Biochemist: The target is YxiS from Bacillales: MEEHNDKEKQIIESFKQDENMMALVFAQWCINHDLSPEELYTEAYGDASNPVLHEAIALTVPKEEAGEIDTQTLLGVLAMFGNDALAEVVTKHQPKRKDR

The starting nanobody, numbered sequentially along its chain: EVQLVESGGGVVQPGGSLRLSCAASGFTFSIYAMYWYRQAAGIERELIAAIDSGGNTYYVDSVKGRFTISRDNSENTMYLQMNSLRAEDTGLYYCARLEVGRSSRRVGLFVDLSWGQGTLVTVSS

Computed backbone of the complex, before any changes:
Amino acid sequence: MEEHNDKEKQIIESFKQDENMMALVFAQWCINHDLSPEELYTEAYGDASNPVLHEAIALTVPKEEAGEIDTQTLLGVLAMFGNDALAEVVTKHQPKRKDR
Amino acid sequence: EVQLVESGGGVVQPGGSLRLSCAASGFTFSIYAMYWYRQAAGIERELIAAIDSGGNTYYVDSVKGRFTISRDNSENTMYLQMNSLRAEDTGLYYCARLEVGRSSRRVGLFVDLSWGQGTLVTVSS
């Protein structure tokens, strides 16, 4: 028996939680800038074994299909949820001269 | 349908104060982080403050200590108290919510921002 609608709703609802949304925003920002979310996460924290991160990566879309995620929005989201180390890594890797 | 309506903008002198409101409807306000952005002429919209569902707050350095974000979940309203206003604070102020929706492709989700129409703050120099 197929339960596509219910499972999809559960996944979407889980990504409305603040921590999961942060992971999705981060992963999609990386994809949009041709960066590896695992590599940047490992640079910040020493490993990328976080299951929320892996689920978020699986839910990203190609950058051609994504809306823009400006770097400043990502930095604010990361800081709000206590991810200062990841925010520093994002700052090192942001594309130069696109925003200032 | 998500609707965000900002109000409370106006003209003030430097050093003055304003309180902005963001009335929200069409979603369960209490479980979403909410954001204030501003846009000065000739500049891209910038995040200035955020508040999560639990009431934790974030401010960019340029407003820290002068601006206070708050929320009233019983009224579905977010606020921005702006004190010690400067000419540099002039701009259009937007409230925003991140939303997660389905990609047109089966596999993915996307993240985007839902915006209000903005409320204008003018600080005379």

Structural biologist: All structures and binding effects here are predicted from modelled interfaces, not measured.

Biochemist: Does the binder change D52N help or harm binding?

Structural biologist: It is predicted to help, and becomes the current lead. In CDR2, Asp52 sits near the target's Asp18, another negative charge. Neutral Asn52 probably relieves that repulsion, while keeping contact with target Phe81 and adding Met80.

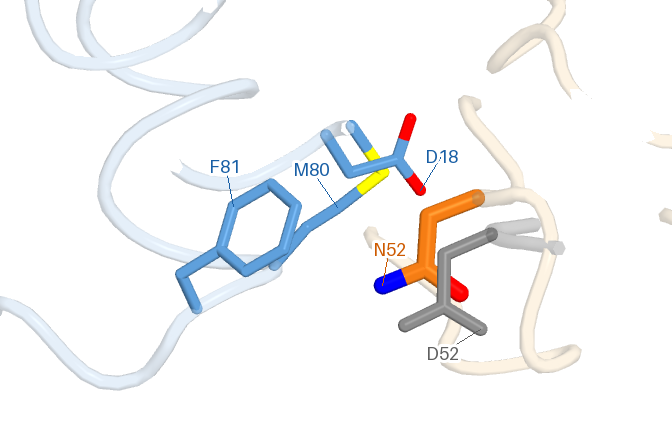
D52N beside target Asp18, Met80 and Phe81, with the old side chain gray, the new one orange and target residues blue. In every panel, a dashed line is a polar contact in that particular model; the description keeps to bonds found in a majority of the models.

Biochemist: Do A33G, S53G and Y58M together weaken or strengthen the association?

Structural biologist: They weaken it greatly in the prediction, leaving no reliable pose. The binder gives up Ser53's hydroxyl, which bonds to target Asp18, and Tyr58's ring, which lies against target Gly76 and Ala79. Its Ala33 only grazes the surface, but blame can't be assigned.

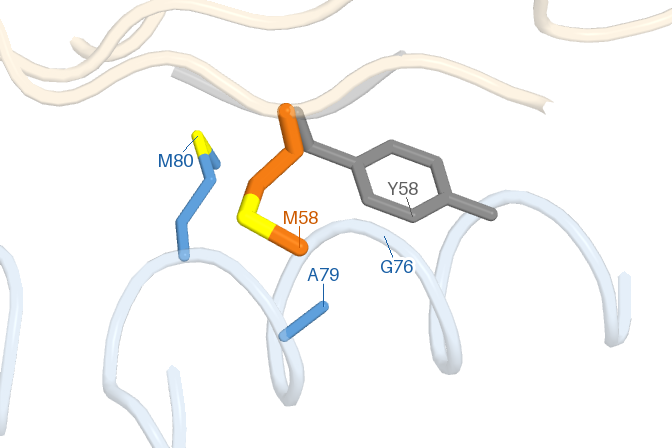
Y58M, overlaid on the earlier pose, near target Gly76, Ala79 and Met80.

Biochemist: How would N52W, S53H and V100I alter the interaction?

Structural biologist: They would sharply weaken predicted binding, and the placement is uncertain. All enlarge side chains already touching the target: Asn52 at its Met80 and Phe81, Ser53 at its Asp18, and Val100 at its Met21 and Leu24. Crowding is plausible.

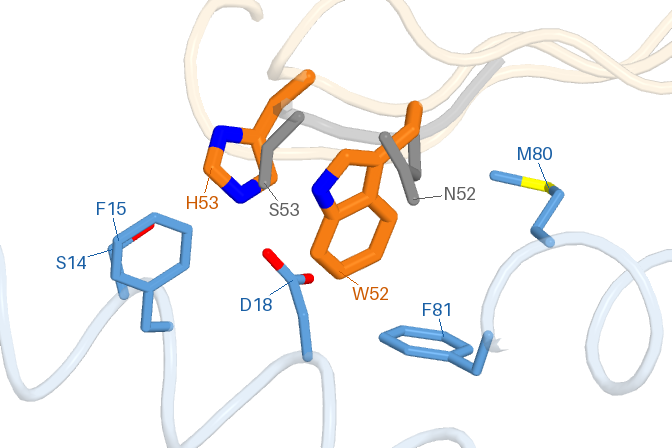
N52W and S53H near target Asp18, Met80 and Phe81.

Biochemist: Does N52W alone make a better binder than the current lead?

Structural biologist: No, a far poorer one is predicted, with no dependable pose. Tryptophan is probably too bulky for asparagine's place beside target Met80 and Phe81.

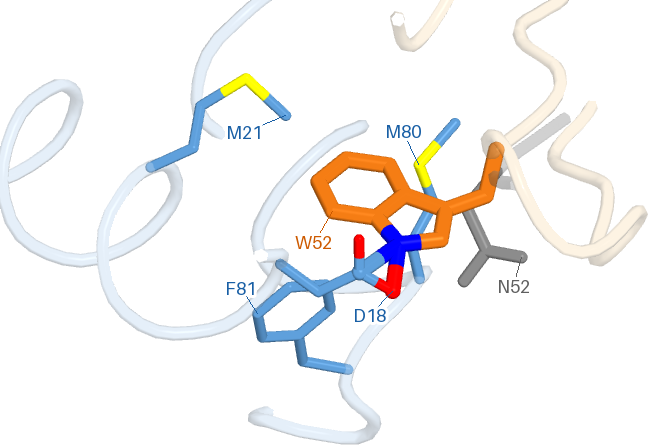
N52W among target Asp18, Met21, Met80 and Phe81.

Biochemist: Is binding worse or better with F110I?

Structural biologist: Better, as modelled, so it is kept. In CDR3, Phe110 hardly reaches target Val61, whereas Ile110 rests against it, perhaps because the branched shape fits better. Binder Arg106 also gains contact with that valine, though Leu109 loses target Ile12.

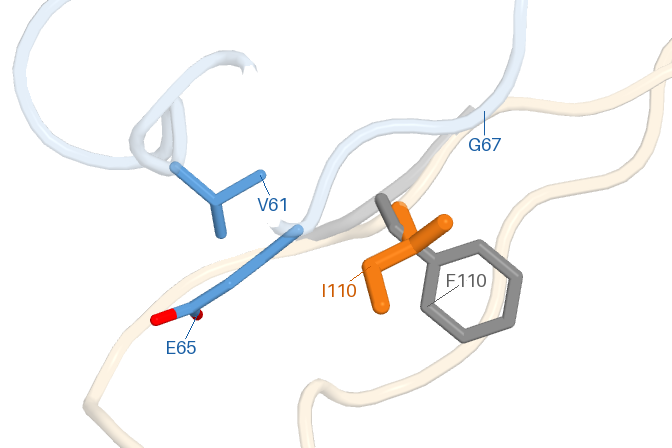
F110I near target Val61, Glu65 and Gly67.

Biochemist: Are N52D, N56D and R102L likely to reinforce the interaction?

Structural biologist: No, they are expected to undermine it badly. Binder Asn52 and Asn56 both hydrogen-bond to the backbone of target Met80. The aspartates lose those bonds and put negative charge back near target Asp18. Binder Leu102 touches target Glu8 and Ile12 but cannot keep arginine's salt bridge to Glu8.

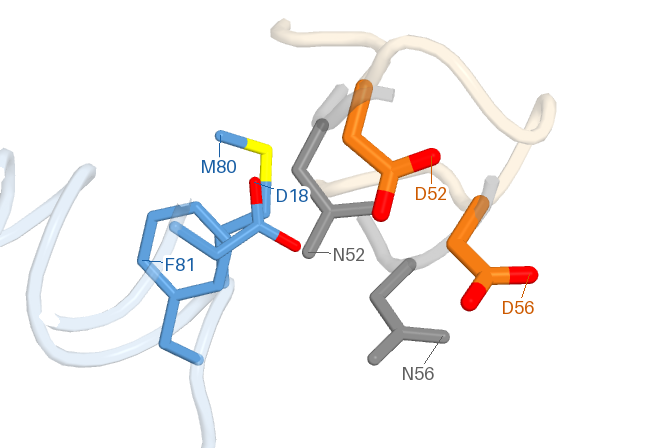
N52D and N56D near target Asp18, Met80 and Phe81.

Biochemist: Do S53W and L98D help or harm?

Structural biologist: They severely harm predicted binding, and no trustworthy pose emerges. Tryptophan replaces a small hydrogen-bond partner of target Asp18, while aspartate puts charge where leucine meets the target's hydrophobic Met21. Either could be responsible.

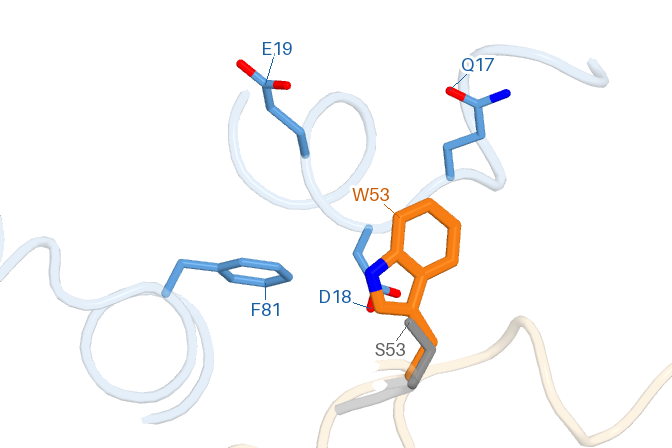
S53W, overlaid on the earlier pose, near target Gln17, Asp18, Glu19 and Phe81.

Biochemist: Does V111F weaken or strengthen the association?

Structural biologist: It weakens the computed association greatly, leaving the pose unresolved. Val111 in CDR3 sits against target Leu24, where there may be no room for a ring.

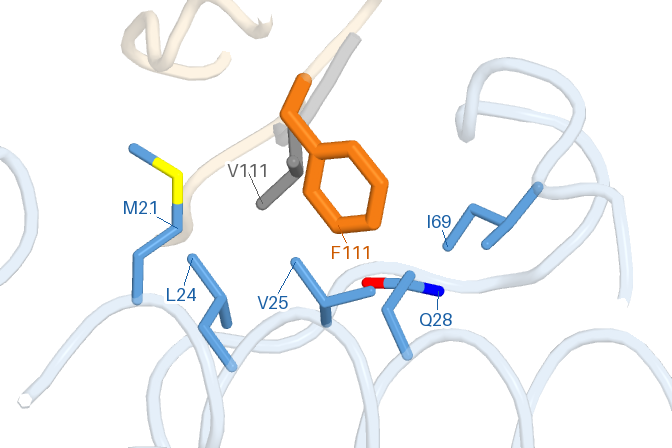
V111F near target Leu24, Val25, Gln28 and Ile69.

Biochemist: How would I31T with N56S affect the interaction?

Structural biologist: The prediction is little difference, so the current lead stays. Binder position 31 only brushes target Lys16 and Asp18 either way. Ser56 loses the hydrogen bond to target Met80, while binder Val111 gains target Ile69. That bond may be dispensable.

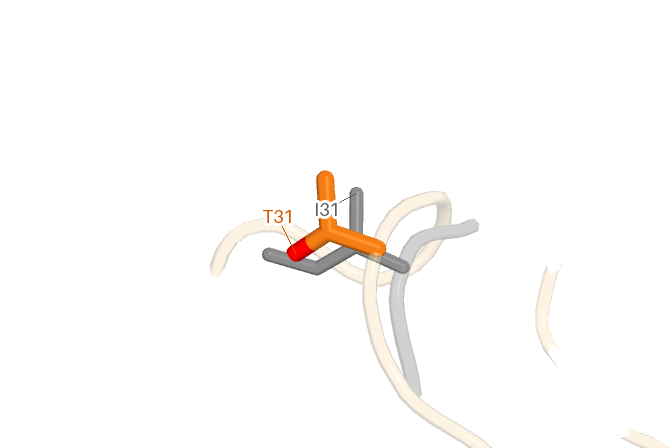
I31T, with no target residue close enough to draw.

Biochemist: Is the version with Y32Q, G108Y and V111M a better binder?

Structural biologist: No, it is predicted to be much poorer and can't be placed reliably. It replaces Tyr32, which lies against target Lys16, and Val111, against target Leu24. It also adds bulk at Gly108, beside target Leu59 to Val61. The trial doesn't separate these effects.

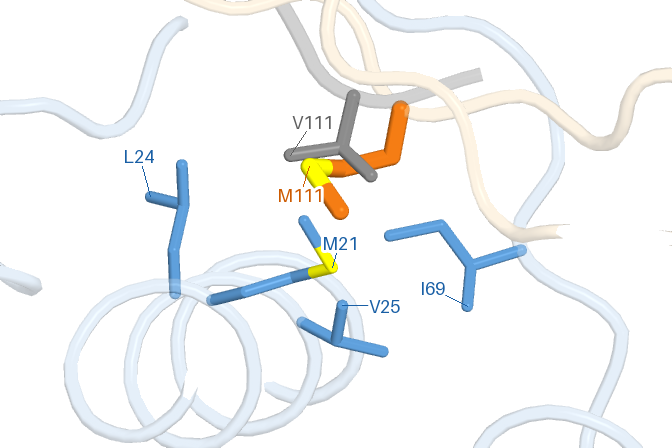
V111M near target Met21, Leu24, Val25 and Ile69.

Biochemist: Is binding worse or better with V100P and R106G?

Structural biologist: Predicted binding is better, and both carry forward. Binder Val100 touches target Met21 and Leu24, whereas proline meets Ile12, Phe15, Lys16 and Met21. Gly106 gives up arginine's salt bridge to target Glu65 and its contacts with Val61 and Pro62. Broader nonpolar contact or a more relaxed CDR3 may outweigh those losses.

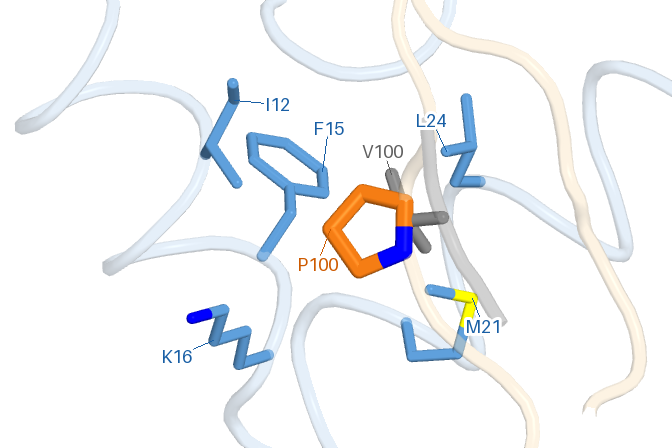
V100P among target Ile12, Phe15, Lys16, Met21 and Leu24.

Biochemist: Are L98F, P100V and V107R likely to reinforce the interaction?

Structural biologist: Yes, according to the prediction, and this becomes the current lead. Binder Phe98 keeps leucine's contact with target Met21 and extends to Val25 and Thr73. The restored Val100 touches target Lys16 and Met21, a smaller patch than proline's, and position 107 still just skims target Val61. The ring seems the likeliest contributor, though it isn't tested alone.

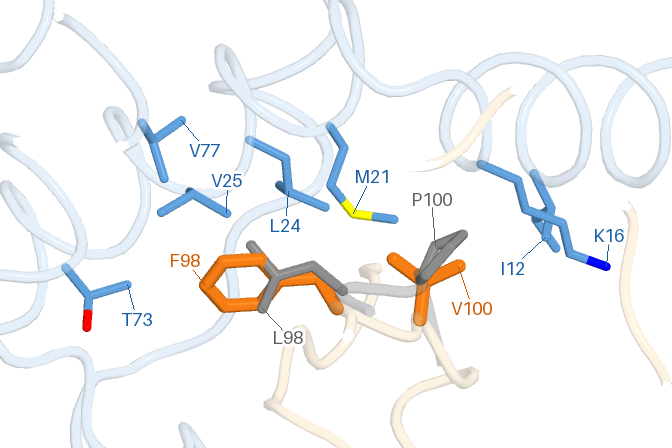
P100V and L98F near target Lys16, Met21, Val25 and Thr73.

Biochemist: Tell me plainly whether F98I helps or harms.

Structural biologist: It harms modelled binding greatly. Isoleucine keeps target Met21 and Val25 but misses Thr73, and binder Ile31 loses its backbone hydrogen bond to target Asp18. Phenylalanine apparently spans these target helices in a way the shorter side chain cannot.

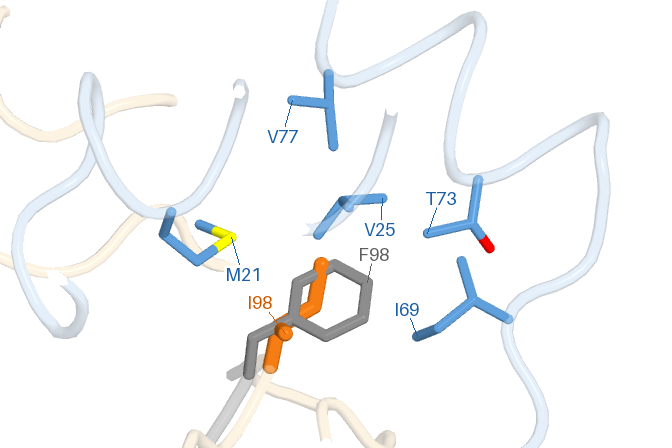
F98I among target Met21, Val25, Thr73 and Val77.

Biochemist: Do Y35L and R102L weaken or strengthen the association?

Structural biologist: They are predicted to weaken it. In CDR1, Tyr35 lies on target Val77 and Met80, while leucine makes no lasting contact. Binder Leu102 still touches target Glu8 and Ile12, but without the salt bridge. Either loss could matter.

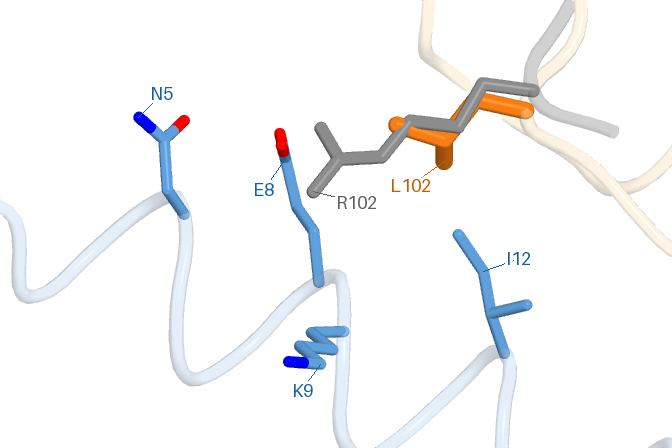
R102L near target Glu8, Lys9 and Ile12.

Biochemist: How would R102K alter the interaction?

Structural biologist: Predicted binding stays about the same, so arginine remains. Lysine preserves both the salt bridge to target Glu8 and the contact with Ile12, suggesting that either long, positive side chain serves.

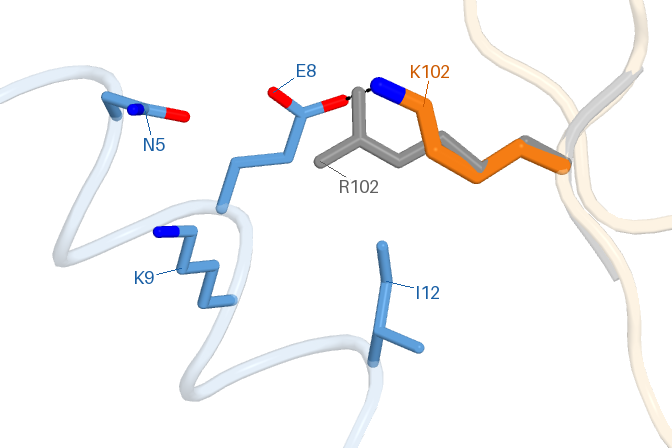
R102K near target Glu8, Lys9 and Ile12.

Biochemist: Do Y32H and R107Y make a better binder than the current lead?

Structural biologist: No, the designs are computed to be on par, and neither change is kept. Binder His32 largely loses tyrosine's contact with target Lys16, while Tyr107 reaches target Leu59, which arginine doesn't. The effects may cancel, or both may be small.

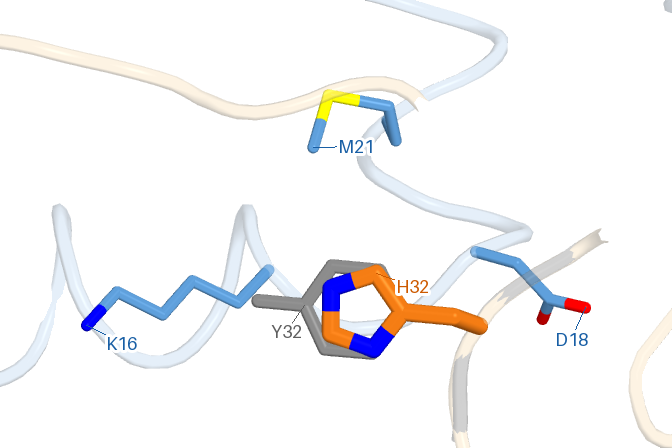
Y32H near target Lys16, Asp18 and Met21.

Biochemist: Is binding worse or better with I51Y and R105Y?

Structural biologist: Worse, in the prediction. As before, binder position 51 grazes target Met80 and position 105 rests on target Glu65, so these contacts don't explain it. Removing positive charge near that glutamate may matter, as may binder Ile31 and Leu109 slipping off target Lys16 and Ile12, respectively.

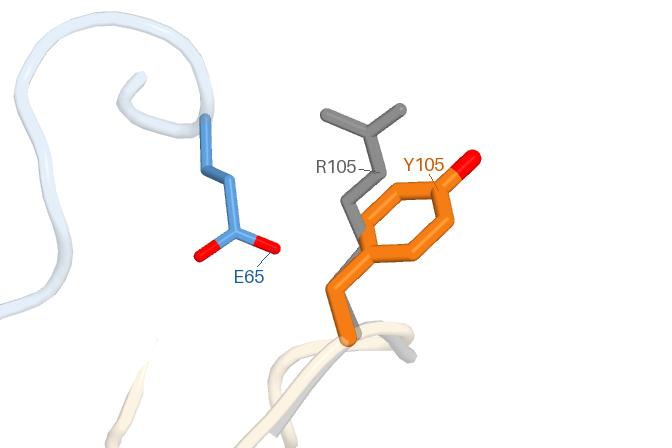
R105Y beside target Glu65.

Biochemist: Which design comes out best overall?

Structural biologist: The one carrying D52N, L98F, R106G, V107R and F110I, predicted to bind far better than the start, with a confidently modelled interface: EVQLVESGGGVVQPGGSLRLSCAASGFTFSIYAMYWYRQAAGIERELIAAINSGGNTYYVDSVKGRFTISRDNSENTMYLQMNSLRAEDTGLYYCARFEVGRSSRGRGLIVDLSWGQGTLVTVSS

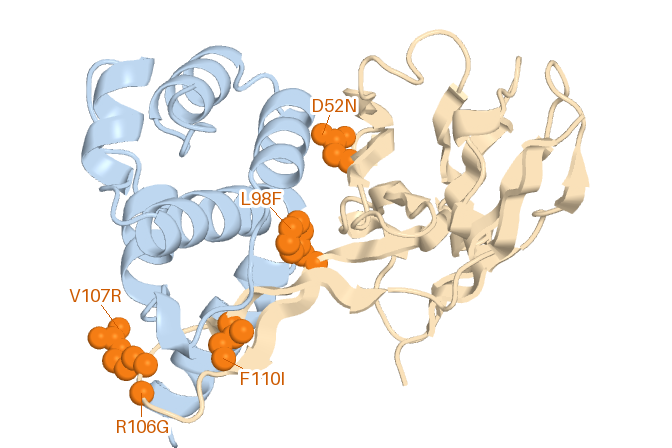
The whole final complex, with the target pale blue, the binder pale orange and side chains that differ from the start as orange spheres.

Biochemist: What does this target want from a binder?

Structural biologist: In CDR2, the predictions favor compact, neutral polar residues: Asn52 for the target's Met80 backbone and Ser53 for its Asp18. Nearby, binder Tyr35, Tyr37 and Tyr58 line the target helix from Thr73 to Met80.

In CDR3, they favor aromatic Phe98 across target Met21, Val25 and Thr73. Aliphatic residues suit binder positions 100, 109, 110 and 111, facing target Met21, Leu59, Val61 and Leu24, respectively. Arginine or lysine at 102 pairs with target Glu8.

They disfavor negative charge near target Asp18, tryptophan at binder position 52, isoleucine at 98 and phenylalanine at 111. Replacing binder Tyr35 or Ser53, or removing the charge at 102 or 105, also looks risky, though that evidence comes only from combined changes.